# Fitting a nanobody to a lytic murein transglycosylase

A tryptophan on a helix is the landmark of this site, with hydrophobic side chains, charged residues and a short loop nearby. The target is a lytic murein transglycosylase from unclassified Synergistota, and the binder is a nanobody (VHH). All structures and binding outcomes here are a model's predictions, and none comes from an experiment.

Target sequence: METALVQAAAFWKYSIKYSAPIDLVIAVAQTESRFDPGARSPAGAAGVMQVMWRVHSGLLLANGIMDEAQLHDPELGIAAGSLLLSRYLRAEGDVKTALGRYFGGSPTVYWKRVSRNLEWLHRADIVPRLAP

Starting nanobody: DVQLQASGGGSVQAGGSLRLSCVASQNGVRFLEAGWYRQVPGSQRERVALIFSTFINYAGSVEGRFTISRDNAKNSIYLQMNNLKPEDSAVYYCRAANLDSYWGQGTQVTVSS

Computed backbone of the complex, before any changes:
């Protein structure tokens, strides 16, 4: 319950800081790790947002995320994922393509997974409950 | 089975304004993404504006002149087009998407010098 509150606060804080839609950030986190800060993939994707330190370390360092272990911190992992998602949204100008870049694979497959989680979040009215 | 109906096109002189509307046929359908596209004969459809939650993106050629918005209660998507130029003349199509995407039939915008 306390980690859920920490993550909710982080989603709110960093969606605002990086101008990313909070519902999208949450849906990506659900899709990537089911909100498990301890999650790690065989390829090295780490934390709630499954960010790859190896790929993004320069950007992460420039934005105050100082080592790979911090991607497992619930707050900093969400900050990292929110930053990356925001940059892909601005670079691509459309959500499906940005999600494909985040995933590093088929945009169609990833869009389908994230869209199902978005629809669930909207039906459950979860996003208004996370707002301060 | 969702149908989009676009309207609000017409003829205006350069510098004028138009407001396009796009209405979905089913109440209570929630779209994740919505947008406006335009097409001139012989060219591919180009994205003009896109809205997803709090994320909004515009084509560079229309930024500052066009505004996309949506009203979920009315199942409607809008494009306010200000300071219109002859190069904005096209058929404008709305698009809305959830797992699948849906297109309106288009509405003609003609801007004369």
């Amino acid at each position: 319950m306390e980690t859920a509150l920490v993550q909710a606060a982080a989603f709110w804080k960093y969606s605002i800081k990086y101008s990313a839609p909070i519902d999208l950030v949450i849906a990506v986190a659900q899709t990537e790790s089911r909100f498990d800060p301890g999650a790690r993939s065989p390829a090295g994707a780490a934390g709630v947002m499954q960010v790859m330190w190896r790929v993004h370390s320069g950007l992460l360092l420039a934005n105050g995320i100082m080592d790979e272990a911090q991607l497992h911190d619930p707050e900093l992992g969400i900050a990292a994922g929110s930053l990356l998602l925001s940059r892909y949204l601005r670079a691509e100008g459309d959500v499906k393509t940005a999600l494909g870049r985040y995933f590093g694979g088929s945009p169609t497959v990833y869009w389908k997974r994230v869209s199902r989680n978005l629809e669930w979040l909207h039906r459950a009215d979860i996003v208004p409950r996370l707002a301060p | 089975d969702v149908q989009l109906q676009a309207s609000g096109g017409g003829s205006v002189q350069a510098g004028g304004s138009l407001r396009l509307s796009c209405v979905a046929s089913q109440n209570g359908v929630r779209f994740l993404e919505a947008g406006w596209y335009r097409q001139v004969p012989g060219s591919q459809r180009e994205r003009v504006a896109l809205i997803f939650s709090t994320f909004i993106n515009y084509a560079g050629s229309v930024e500052g002149r066009f505004t996309i918005s949506r009203d979920n209660a009315k199942n409607s998507i809008y494009l306010q087009m200000n300071n219109l130029k002859p190069e904005d003349s096209a058929v404008y199509y709305c698009r809305a998407a959830n797992l699948d995407s849906y297109w309106g039939q288009g509405t003609q915008v003609t801007v004369s010098s």

Numbering runs sequentially along each chain and follows no antibody scheme. Every swap is made in the baseline, the best nanobody so far.

## Round 1

Q: What follows from F to L at position 55 and N to I at position 98?

A: A large predicted loss. Binder F55, in CDR2, rests against target P21, L89, G93 and V95, while binder N98, in CDR3, makes a backbone hydrogen bond to target W111. The model cannot place the variant reliably. Leucine may underfill the ring's space, but either swap could be responsible. Both are dropped.

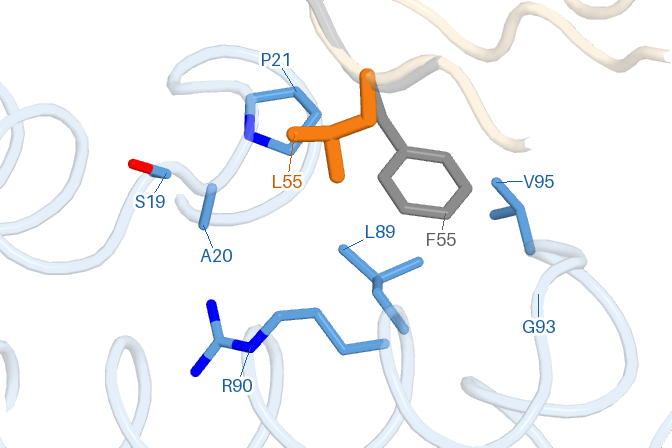
F to L at position 55, overlaid on the earlier pose, with the old side chain gray, the new one orange, and target residues including P21, L89 and V95 blue. Throughout, dashed lines are the polar contacts of just the one model drawn; only those that persist from model to model count as bonds in the text.

## Round 2

Q: How do L to N at position 50 and F to K at position 55 fare?

A: Predicted affinity decreases sharply. Binder L50, in CDR2, touches target D94, beside the patch under binder F55. Making both side chains polar plausibly spoils this packing, though no dependable pose shows how. The baseline stays.

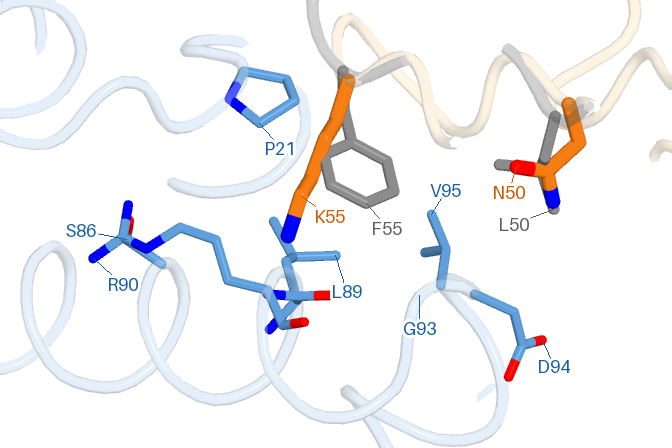
L to N at position 50 and F to K at position 55, overlaid on the earlier pose near target L89, D94 and V95.

## Round 3

Q: What about L to A at position 32 with N to S at position 57?

A: The variant is less likely to bind, by the model. Binder L32, in CDR1, lies against target W111, S115, L118 and E119, and binder N57, in CDR2, meets target G93. Shorter side chains may fail to reach these partners, but the new arrangement is uncertain. Neither swap is kept.

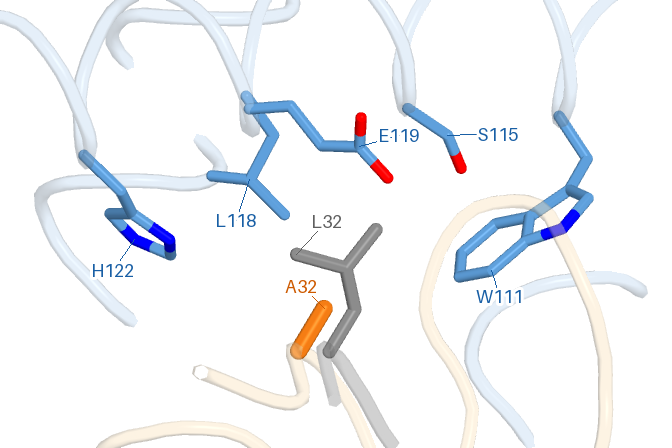
L to A at position 32, beside target W111, S115, L118 and E119.

## Round 4

Q: What happens with R to L at position 30 and F to G at position 52?

A: The predicted effect is strongly negative. Binder R30, in CDR1, touches and hydrogen-bonds to target H122. Binder F52, in CDR2, nestles among target P21, L24, V95, W111 and L118. Glycine would leave that hydrophobic space empty, although the swaps cannot be judged separately and no reliable pose emerges. The baseline stands.

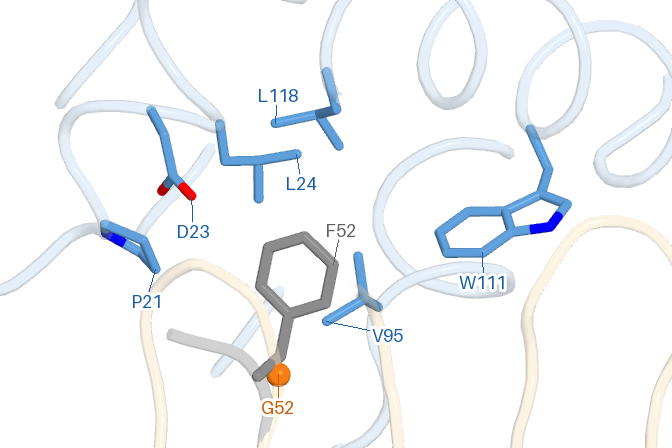
F to G at position 52, overlaid on the earlier pose among target P21, L24, V95 and L118.

## Round 5

Q: What comes of L to Y at position 50 and F to S at position 52?

A: This variant is far inferior by the score and is discarded. A small polar group replaces the ring in the target's hydrophobic patch, and a bulkier residue replaces the leucine beside target D94. Lost packing or crowding could be to blame, but the variant's placement is unresolved.

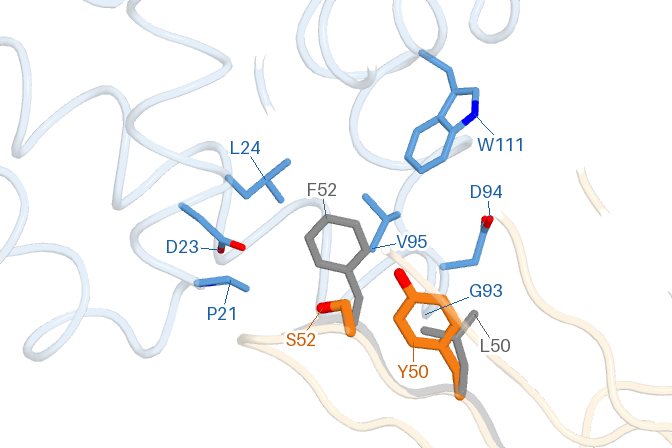
L to Y at position 50 and F to S at position 52, overlaid on the earlier pose near target L24, D94 and V95.

## Round 6

Q: How does R to L at position 30 combine with L to R at position 50?

A: Predicted affinity decreases steeply, so neither swap stays. Arginine might seem a natural partner for target D94, yet no trustworthy pose supports a salt bridge. It may be too long for that spot, or the trouble may be that leucine's side chain cannot hydrogen-bond to target H122.

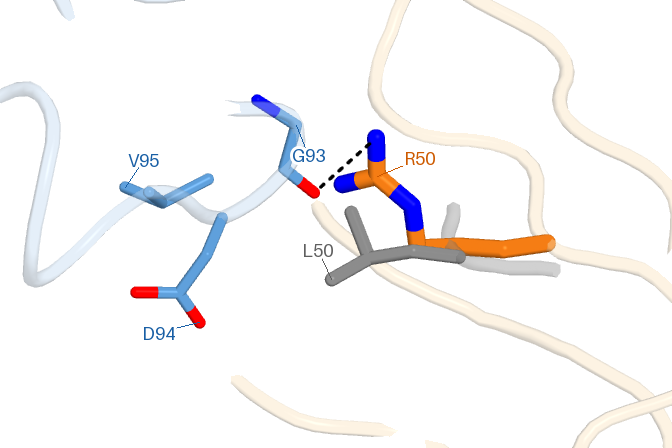
L to R at position 50, near target G93, D94 and V95.

## Round 7

Q: What is the effect of F to L at position 52 with N to D at position 98?

A: By the model, the nanobody is much less likely to bind, and the baseline holds. Leucine offers the hydrophobic patch less surface than phenylalanine, while aspartate may bring negative charge near target E119. With no settled pose, both explanations are conjecture.

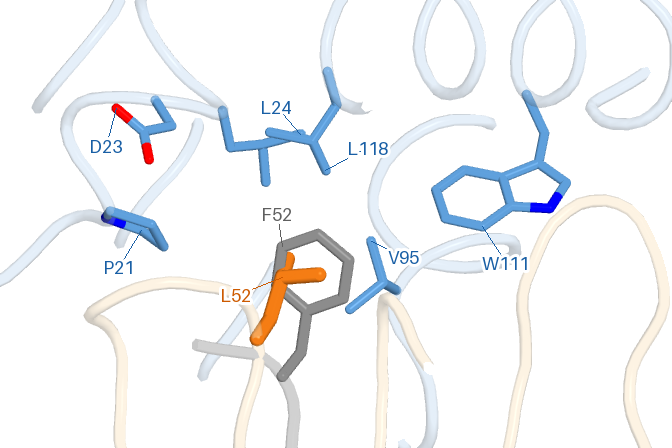
F to L at position 52, among target P21, L24, V95, W111 and L118.

## Round 8

Q: What does N to Y at position 98 do alone?

A: Predicted affinity is about the same. The backbone hydrogen bond to target W111 survives, and tyrosine adds packing and a hydrogen bond with target E119. Meanwhile binder R30 stops packing against target H122, perhaps offsetting those additions. The swap is not adopted.

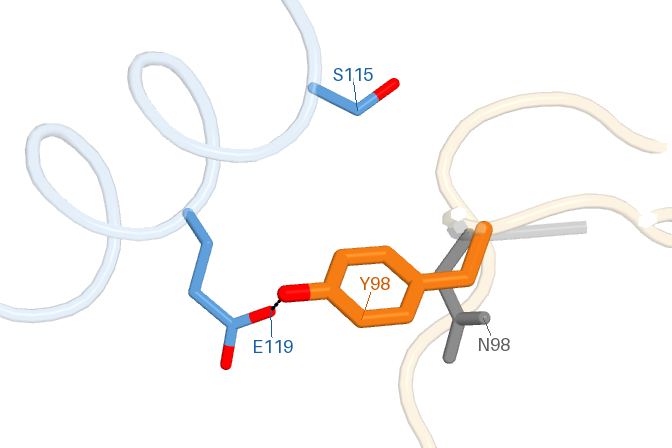
N to Y at position 98, beside target S115 and E119.

## Round 9

Q: How does L to E at position 99 fare?

A: It brings a large predicted gain. Binder L99, in CDR3, simply leans on target K112. Glutamate keeps that contact, forms salt bridges with target K112 and R116, and adds a backbone hydrogen bond to target W111. The binder's framework R47 also gains a salt bridge with target D94. Matching the helix's positive charges probably explains the result, and this variant becomes the baseline.

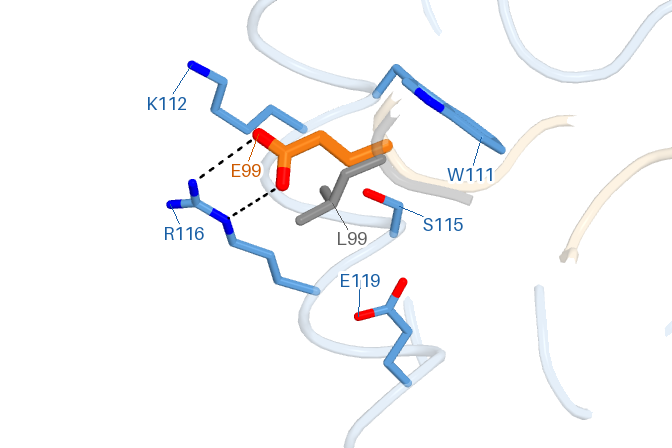
L to E at position 99, near target W111, K112 and R116.

## Round 10

Q: What follows from L to I at position 50 and A to L at position 97?

A: Predicted affinity increases, and both swaps carry forward. Isoleucine touches target D94 as leucine does. In CDR3, binder A97 has no consistent partner, whereas leucine reaches target K96 and W111. That added packing is a plausible cause, though neither swap is tested alone. Elsewhere, binder E33 now packs against target V95, binder R95 sits near the likewise positive target K96, and binder R47 loses its salt bridge.

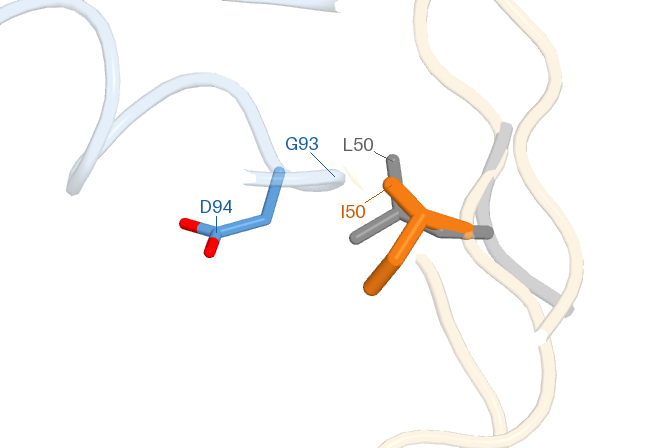
L to I at position 50, beside target G93 and D94.

## Round 11

Q: What about F to V at position 52 with E to T at position 99?

A: The result is a heavy predicted loss, leaving the baseline unchanged. Valine is probably too short to span target P21, L24, V95 and L118, and neutral threonine cannot keep the salt bridge to target R116. The model finds no convincing pose, and either swap could contribute.

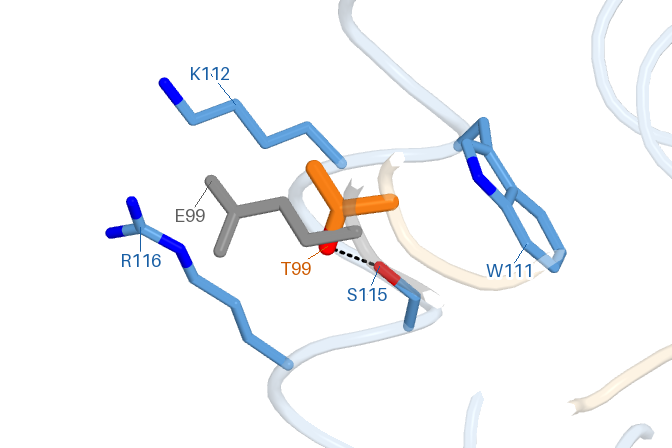
E to T at position 99, near target K112, S115 and R116.

## Round 12

Q: What does F to V at position 55 do alone?

A: It makes the design far less likely to bind, by the model, and is rejected. The baseline's ring covers target P21, L89, R90, G93 and V95, while the variant cannot be positioned with confidence. Because valine is also hydrophobic, this single swap suggests that the patch needs the ring's size or flat shape.

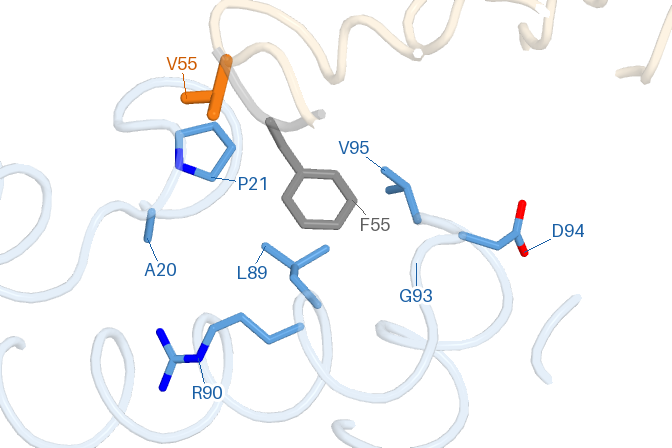
F to V at position 55, among target P21, L89, R90, G93 and V95.

## Round 13

Q: What happens with T to D at position 54?

A: The predicted effect is roughly neutral. Binder T54, in CDR2, only grazes target A20 and P21, and aspartate just brushes the proline. Such a peripheral side chain probably contributes little. The baseline keeps threonine.

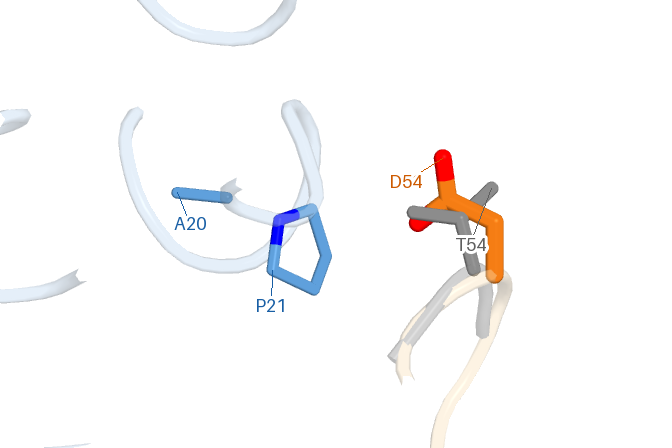
T to D at position 54, beside target A20 and P21.

## Round 14

Q: How does T to D at position 54 fare alongside S to D at position 101?

A: The pair is superior by the score, and both swaps enter the baseline. Binder D54 still only skims target P21. In CDR3, binder S101 lacks a stable contact, but aspartate forms a salt bridge with target K96. Since the swap at 54 is neutral alone, this charge pairing is the likely source of the predicted gain. Binder E33 also gains a hydrogen bond to the backbone of target K96, while binder S53 loses its packing against target P21.

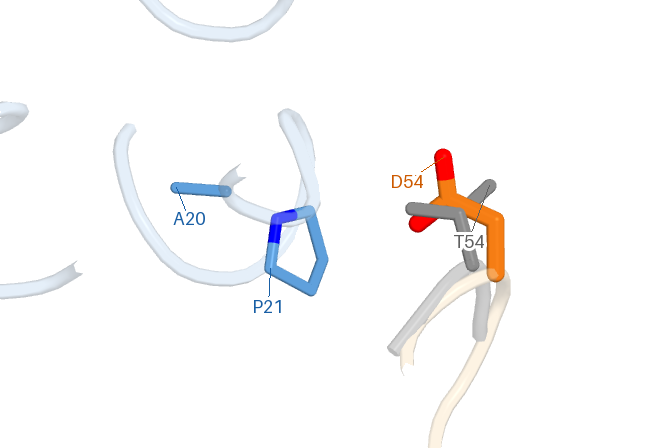
T to D at position 54, with target A20 and P21 alongside.

## Round 15

Q: What is the effect of L to I at position 97?

A: Predicted affinity decreases, so leucine stays. Both isomers touch target K96 and W111, and the contacts do not explain the difference. Isoleucine's branch nearer the backbone may fit less comfortably.

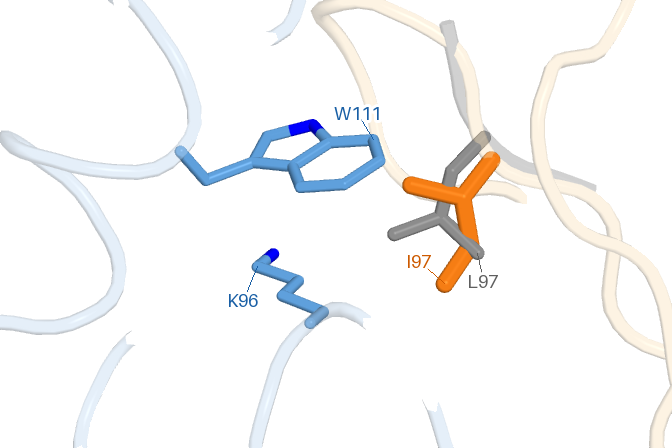
L to I at position 97, beside target K96 and W111.

## Round 16

Q: What comes of L to F at position 32?

A: By the model, the variant is about as likely to bind as the baseline, which is retained. Phenylalanine keeps leucine's contacts with target W111, S115, L118 and E119 and also reaches target H122. Binder R30 gains packing against that histidine and a salt bridge with target E119, and binder F52 regains contact with target W111. These extra contacts bring no clear predicted gain, perhaps because leucine already covers the helix adequately.

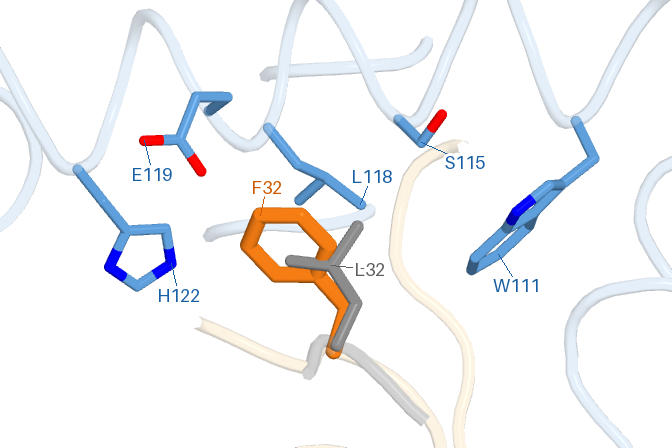
L to F at position 32, near target W111, S115, L118, E119 and H122.

## The resulting design

The best design comes from round 14 and is far superior to the start by the score, with a confidently modelled interface. It carries binder I50, D54, L97, E99 and D101.

Final nanobody: DVQLQASGGGSVQAGGSLRLSCVASQNGVRFLEAGWYRQVPGSQRERVAIIFSDFINYAGSVEGRFTISRDNAKNSIYLQMNNLKPEDSAVYYCRALNEDDYWGQGTQVTVSS

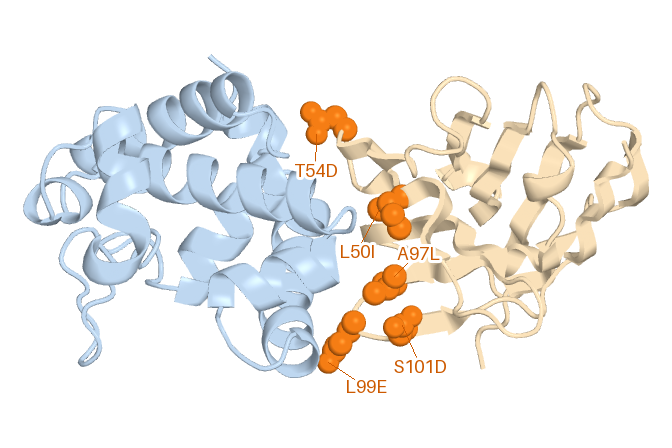
The whole final complex, with the target pale blue, the binder pale orange, and side chains that differ from the start as orange spheres.

## What this target wants

The predictions favor a hydrophobic core with acidic residues beside it. Binder F52 and F55 cover the patch around target P21, L24, L89 and V95. Every variant lacking either ring shows a large predicted loss, although only position 55 is tested alone. Near target W111, the model prefers leucine to isoleucine at binder position 97 and accepts leucine or phenylalanine at 32.

In CDR3, the predictions favor glutamate at 99, facing target K112 and R116, and aspartate at 101, facing target K96. There is some freedom at binder position 54, which takes threonine or aspartate, and at 98, which takes asparagine or tyrosine.

On the weaker evidence of paired swaps, the predictions favor leucine or isoleucine at binder position 50, keeping binder R30 and N57, and avoiding alanine at 32. Above all, they argue against shrinking either CDR2 ring or leaving the target's basic residues without acidic partners.